The surface covered by this binder ran across a cysteine-bearing loop, neighboring strands and one face of a helix on the target, a YgiT-type zinc finger domain-containing protein from unclassified Bacteroidota. The binder was a helical miniprotein of 81 residues.

Target sequence: MNGPTTSRNDADSSAACPYCPVGTLKPGTTTEVYERGGVTLVVKDIPAEVCWACGEAVTTEETVGRLEEMIAETERGGMGTGVRHFEPTTSASPAAA

Starting binder: DLFEKSELFHKLARQALEEIRRKKRQGASDEELMRIIEEYMRELRRLAEEMKSDPYLGAMAENNAEIIKRNLRLKALFAAQ

In silico complex, binder last:
Amino acid sequence: MNGPTTSRNDADSSAACPYCPVGTLKPGTTTEVYERGGVTLVVKDIPAEVCWACGEAVTTEETVGRLEEMIAETERGGMGTGVRHFEPTTSASPAAA
Amino acid sequence: DLFEKSELFHKLARQALEEIRRKKRQGASDEELMRIIEEYMRELRRLAEEMKSDPYLGAMAENNAEIIKRNLRLKALFAAQ
């Protein structure tokens, strides 16, 4: 029975690292810091695939799109510095049991 | 040979990452960062095309180039860590 997850993302080939010849990508998270025009936004728990050998993280187009939205929201809100946790669009939250 | 092309692919990918991080720390504009990304992507795509003589390596390199481009654009958006 499949869970409610949508784990079939662009990185479903958990295979060779694109940056190093020996590592492979494993599910994990990453943190990114946005700094522009006096605004600082730290986003934690970004879903990513992380290379066990070199430590580089890669993300999906969907995740990048959400990060861009979070940045725009922060800039419009006029916050100088904030820390947020990544939130995907329209997650299956309505089925909270 | 294909092994050497694969090693060059990885080397260029790491160089692109490091250059974007460095240029971002130096205050490079979005336009300059995007130009650098596109230049690296042209080389990475060229290598991926040369690797298509092996279907597995070719498919992997093509997919990895897409992943790398996406990641480079993300790094241009965020601060160097």

The binder's first helix lay against the target loop around Tyr19, and its second offered Asp30 to target Arg36. Its third helix ran past target Val58 and Val64 toward the strand holding Val33 and Tyr34. All structures here, and every gain, loss or tie, were computed rather than measured. Each variant was built on and compared with the reference, the best design up to that point, and every replacement was in the binder.

Lysine in place of Asp30, with glycine in place of Ala79, gave a predicted loss. Asp30 had formed a salt bridge with target Arg36, whereas lysine shared the arginine's charge and hardly reached it. Glycine kept the backbone hydrogen bond to target Val33 but lacked alanine's packing there. Either change could have outweighed a new salt bridge from binder Arg73 to target Glu61.

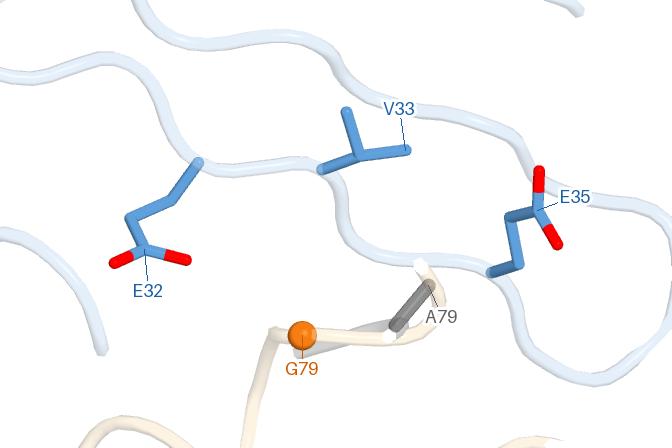
Glycine in place of Ala79 near target Glu32, Val33 and Glu35, with the old side chain gray, the new one orange and target residues blue. The close-ups each come from a single predicted structure, whose polar contacts are dashed; only those that persist from model to model count as bonds in the text.

Valine in place of Asn64, leucine in place of Asn71 and isoleucine in place of Gln81 were predicted to weaken binding greatly. The complex could not be modelled with confidence. Asn64 had touched target Pro18, and Gln81 target Val33. Asn71 had hydrogen-bonded to target Tyr19 and the backbone of Ala57, which a leucine side chain cannot do, making it a plausible but unproven cause.

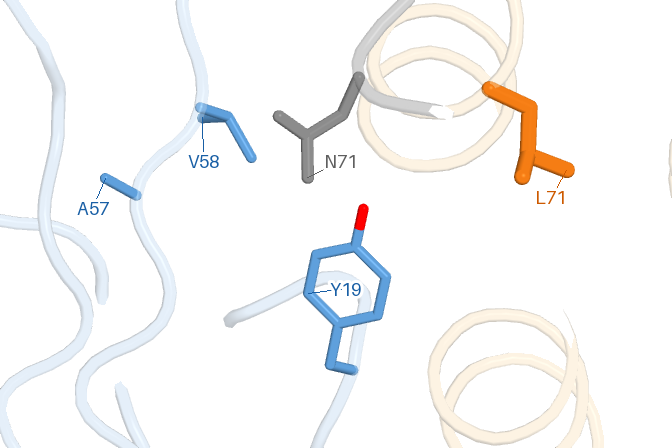
Leucine in place of Asn71, laid onto the reference pose beside target Tyr19, Ala57 and Val58.

With glutamine in place of His10 and methionine in place of Leu74, computed binding stayed about level. Glutamine traded a hydrogen bond to the backbone of target Cys17 for one to Cys20 and covered less of the loop. Methionine reached beyond target Val64 to Glu32 and Thr59. The changes may have offset each other or mattered little, and the starting design remained the reference.

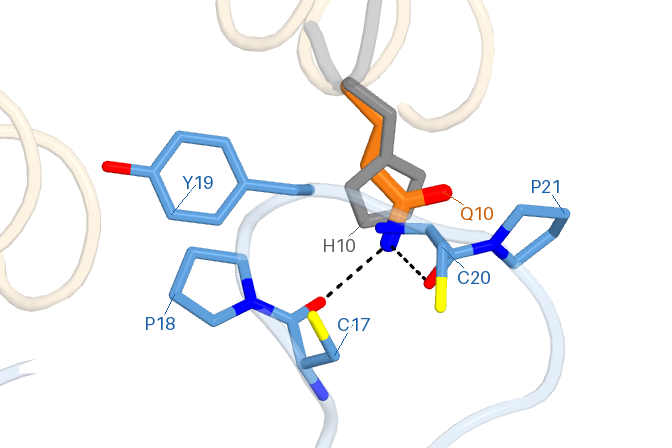
Glutamine in place of His10 along the target loop from Cys17 to Pro21.

Computed binding went down with valine in place of Ile68, methionine in place of Arg70 and leucine in place of Ala79. Valine still met target Pro18 and Tyr19, and leucine kept the backbone bond to target Val33 while leaning toward Glu35. Methionine could not reproduce the arginine's hydrogen bond to the backbone of target Thr59, a likely cost. Binder Leu74 also came away from target Val64.

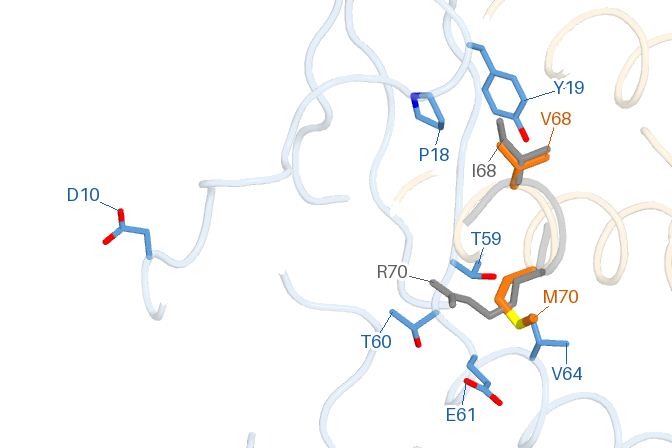
Methionine in place of Arg70 and valine in place of Ile68, with target Pro18, Tyr19, Thr59, Glu61 and Val64.

Methionine in place of Leu74 and tyrosine in place of Phe78 produced a large predicted gain. Methionine now lay against target Tyr34 and Leu67 as well as Val64. Tyrosine retained phenylalanine's contacts with target Tyr34 and Ile71, left Glu32, Val33 and Leu67, and reached Arg36. It also hydrogen-bonded to target Glu68, as a hydroxyl allows, and paired its backbone with that of target Glu35. Binder Ala80 formed a backbone bond to target Val33, while binder Lys75 lost its salt bridge to target Glu32.

Since Met74 had appeared in a neutral variant, tyrosine seemed the likelier driver, though it was never tried alone. Both were carried into the new reference.

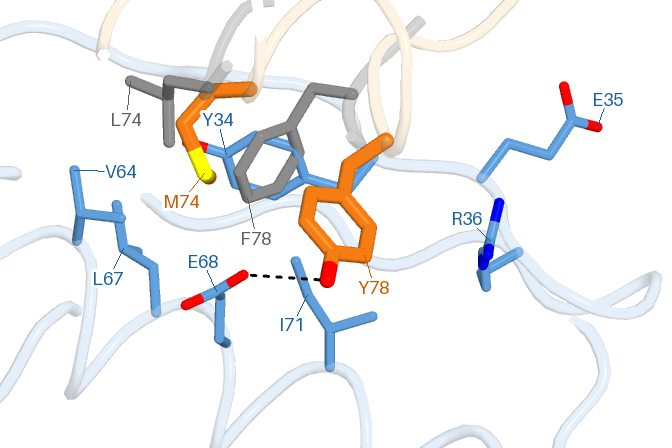
Tyrosine in place of Phe78 and methionine in place of Leu74, among target Tyr34, Glu35, Arg36, Val64, Leu67, Glu68 and Ile71.

A variant with isoleucine in place of Ala13, valine in place of Ile67 and aspartate in place of Leu77 was far less likely to bind, by the model. No reliable arrangement emerged. In the reference, Ala13 touched target Tyr19, Ile67 covered target Val58, and the backbone of Leu77 bonded to target Arg36. Aspartate may have been repelled by nearby target Glu68, but the cause could not be separated out.

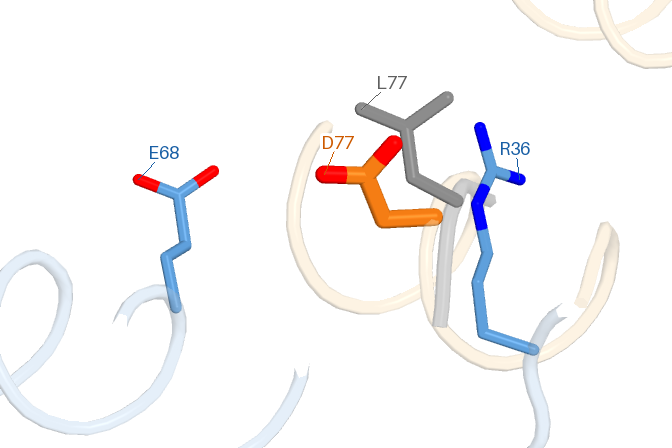
Aspartate in place of Leu77, superposed on the reference pose near target Arg36 and Glu68.

Glutamate in place of Arg73 and valine in place of Ala80 brought a large predicted loss. Valine preserved alanine's contacts and added target Tyr34. The charge reversal, however, removed a salt bridge to target Glu68, and binder Arg70 lost its hold on target Thr59 and Thr60. An acid facing this glutamate-bearing helix was the more obvious suspect.

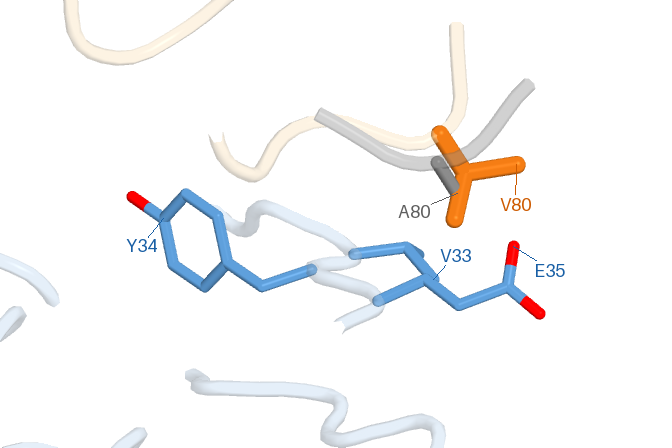
Valine in place of Ala80 beside target Val33, Tyr34 and Glu35.

Proline in place of Asn63, together with phenylalanine in place of Ile68, sent computed binding sharply down. Position 63 had no lasting target contact before or after, but proline can disrupt a helix. Phenylalanine kept target Tyr19 and lost Pro18, while binder Asn71 switched its hydrogen bonding from target Tyr19 to Thr59. A distorted helix or an oversized ring could have shifted this region.

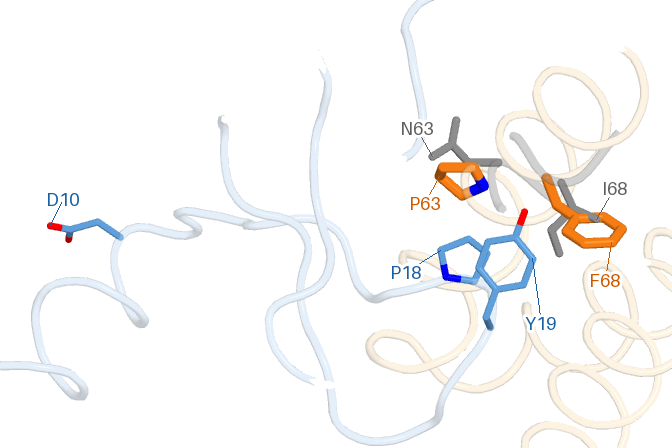
Phenylalanine in place of Ile68 and proline in place of Asn63, with target Asp10, Pro18 and Tyr19.

Tryptophan in place of Ile68, asparagine in place of Tyr78 and tyrosine in place of Ala80 were predicted to weaken binding severely. The binder's placement became uncertain, so new contacts could not be read. The variant removed the ring that had met target Tyr34 and Ile71, and added bulk where smaller residues had fitted against target Pro18 and Val33.

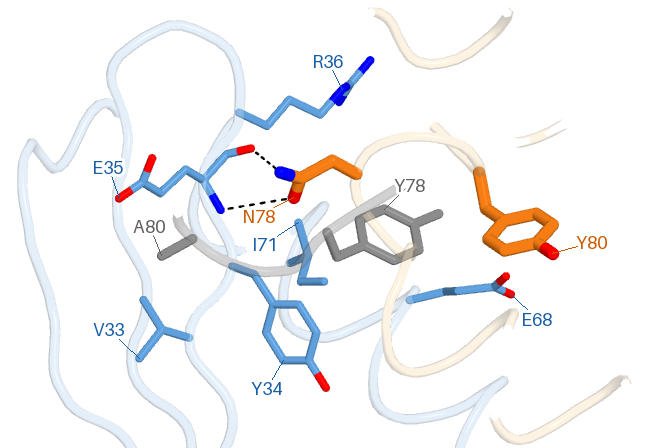
Asparagine in place of Tyr78 and tyrosine in place of Ala80, with target Val33 to Arg36, Glu68 and Ile71.

Computed binding went up with glutamine in place of His10, serine in place of Ala13 and proline in place of Ala80. Glutamine gave up target Pro21 but hydrogen-bonded to the backbones of both Cys17 and Cys20, a job suited to its flexible amide. Serine stayed against target Tyr19. Proline still touched target Val33 and Glu35 and lost the backbone bond to Val33, perhaps compensating by stiffening the tail. Binder Met74 also reached target Glu68. No single replacement could be credited, and all three entered the reference.

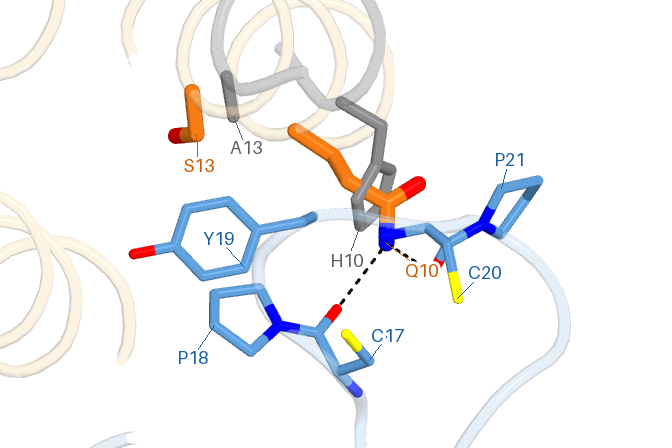
Glutamine in place of His10 and serine in place of Ala13, beside target Cys17 to Pro21.

A large predicted loss followed lysine in place of Arg21, leucine in place of Arg70 and isoleucine in place of Tyr78. Lysine maintained the salt bridge to target Glu56. Leucine lost the hydrogen bond to target Thr59, and isoleucine kept no stable contact where tyrosine had spanned strand and helix. Binder Met74 also left target Tyr34, suggesting that this whole end had loosened.

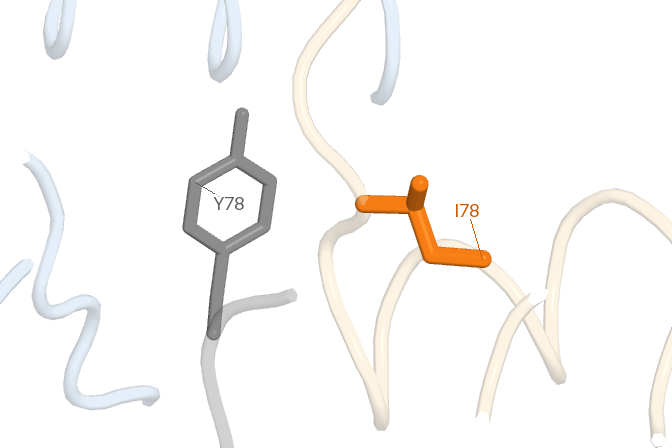
Isoleucine in place of Tyr78, with the old binder laid onto the new pose and no target residue near enough to draw.

Alanine in place of Asp30 and tyrosine in place of Ile67 made the design less likely to bind, by the model. Tyrosine touched target Val58, as isoleucine had, and found no new partner. Alanine gave up the salt bridge to target Arg36, which also lost its bond to the backbone of binder Leu77. Leaving that arginine unpaired probably contributed.

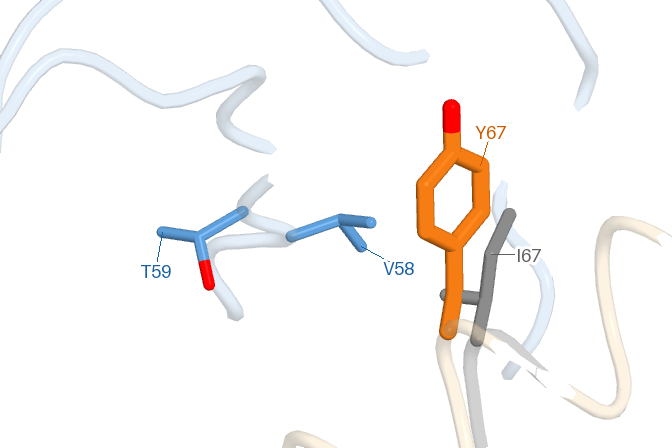
Tyrosine in place of Ile67 next to target Val58 and Thr59.

With tryptophan in place of Arg70, glutamine in place of Leu77 and lysine in place of Pro80, computed binding fell steeply. The model settled on no dependable complex. Tryptophan was probably a poor stand-in for the slender arginine that had run along target Thr60, Glu61 and Val64. The other replacements, near target Arg36 and Val33, could also have been responsible.

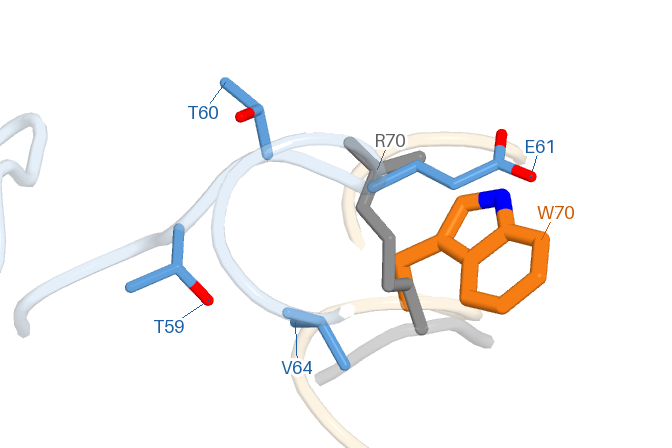
Tryptophan in place of Arg70, with target Thr59, Thr60, Glu61 and Val64.

Phenylalanine in place of Leu77 and threonine in place of Tyr78 were predicted to weaken binding markedly. Threonine retained only target Tyr34. Phenylalanine merely grazed the site and lost the backbone bond to target Arg36, while binder Pro80 left target Val33 and Glu35. A ring one position earlier apparently could not do the tyrosine's job.

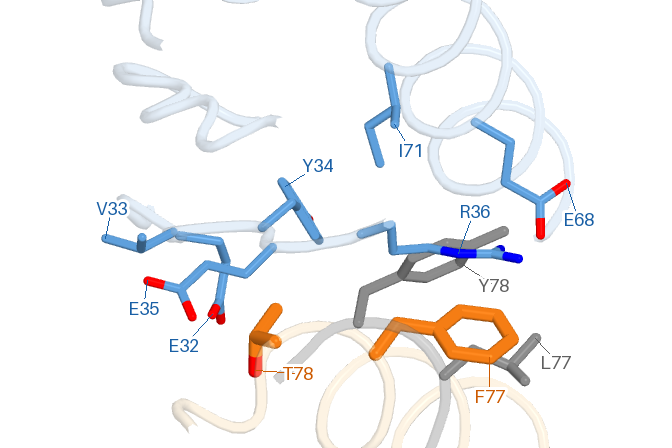
Threonine in place of Tyr78 and phenylalanine in place of Leu77, with target Glu32 to Arg36, Glu68 and Ile71.

Glutamate in place of Arg14, methionine in place of Arg21 and valine in place of Leu77 gave a heavy predicted loss. Glutamate scarcely met target Tyr19, against which arginine had rested. Uncharged methionine forfeited the salt bridge to target Glu56, and valine lost the backbone bond to target Arg36. With both ends of the interface eroded, the blame could have been shared.

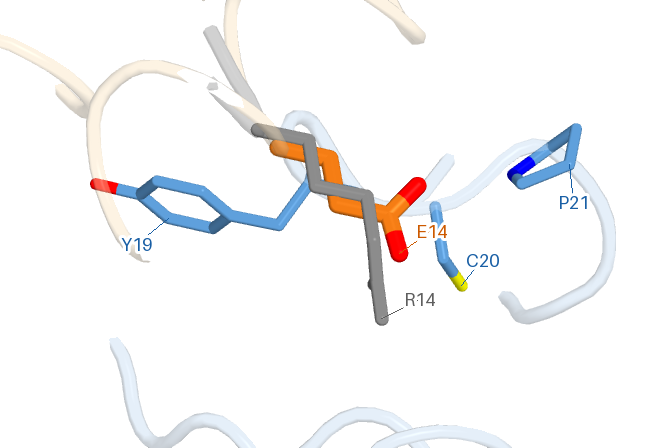
Glutamate in place of Arg14 near target Tyr19, Cys20 and Pro21.

Computed binding dropped far with tyrosine in place of Ser13, serine in place of Arg70 and lysine in place of Leu77. Tyrosine still met target Tyr19, but binder Leu17 lost both that residue and target Glu56, possibly through crowding. Short serine lost the bond to target Thr59 and only brushed Val64. Lysine kept the backbone bond to target Arg36 and gained a salt bridge to Glu68, but binder Arg73 lost its own.

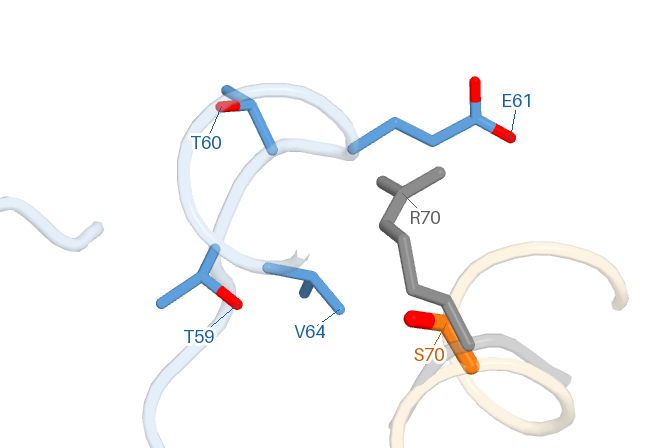
Serine in place of Arg70, facing target Thr59, Thr60, Glu61 and Val64.

Valine in place of Gln10, phenylalanine in place of Arg14 and glutamate in place of Asp30 left predicted binding essentially unchanged. Valine lost the hydrogen bonds to the loop but still lay against target Tyr19 and Cys20. Phenylalanine maintained contact with target Tyr19, and glutamate preserved the salt bridge to target Arg36. Binder Glu18 came near the like-charged target Glu56. Glutamine's bonds therefore seemed dispensable in this combination, and the reference was retained.

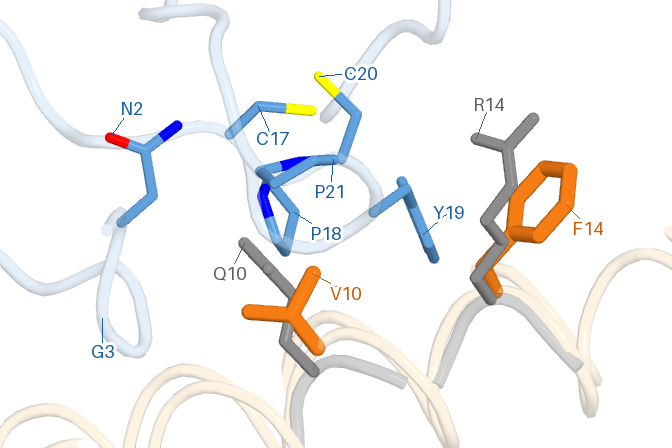
Valine in place of Gln10 and phenylalanine in place of Arg14, beside target Cys17 to Pro21.

Isoleucine in place of Leu17 and alanine in place of Tyr78 made binding much less likely, by the model. Isoleucine kept target Tyr19 but lost Glu56. Alanine only skimmed the target strand and lost all of tyrosine's hydrogen bonds. Binder Ala79 took over from Pro80 against target Val33 and Glu35, suggesting that the tail had slipped without the ring.

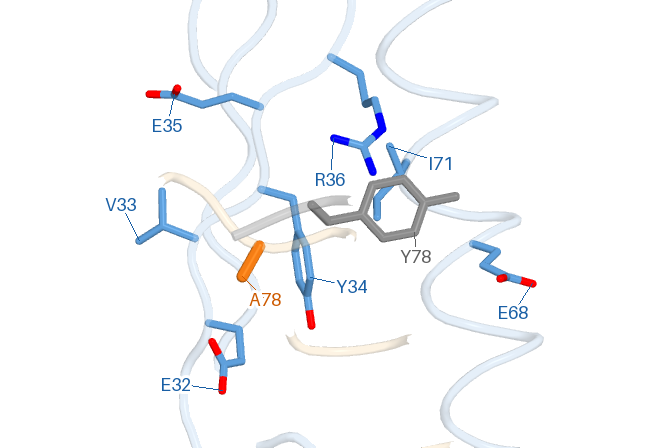
Alanine in place of Tyr78, with target Glu32 to Arg36, Glu68 and Ile71.

The best design overall carried Gln10, Ser13, Met74, Tyr78 and Pro80. It showed a large predicted gain over the start, and its interface was modelled with confidence.

Final binder: DLFEKSELFQKLSRQALEEIRRKKRQGASDEELMRIIEEYMRELRRLAEEMKSDPYLGAMAENNAEIIKRNLRMKALYAPQ

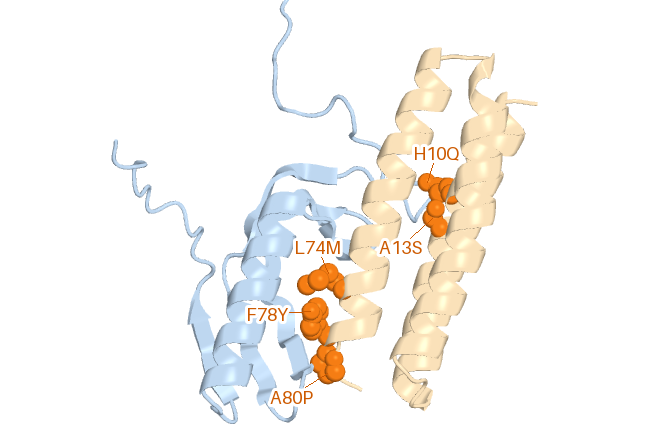
The whole final complex, with the target pale blue, the binder pale orange and side chains that differ from the start as orange spheres.

Because replacements always came in groups, the preferences at single positions remained inferences. The predictions most clearly favored tyrosine at binder position 78, with its ring against target Tyr34 and Ile71 and a hydrogen bond to target Glu68, supported by a flexible hydrophobic methionine at 74. Every variant with a nonaromatic residue at 78 suffered a large predicted loss.

They also favored complementary charges: an acid at binder position 30 for target Arg36, a base at 21 for target Glu56, and arginine at 73 for target Glu68. Binder Arg70 and Asn71 supplied hydrogen bonds to target Thr59 and Tyr19 that were best kept. Around target Pro18, Tyr19 and Val58, the favored binder residues were a small one at 13, leucine at 17 and isoleucine at 67 and 68, while positions 10 and 14 allowed more variety. Leucine at 77 and proline at 80 suited the strand end. The changes to avoid, by these predictions, were reversed charges, bulky side chains at 13 or 68, proline within the third helix, and loss of the ring at 78.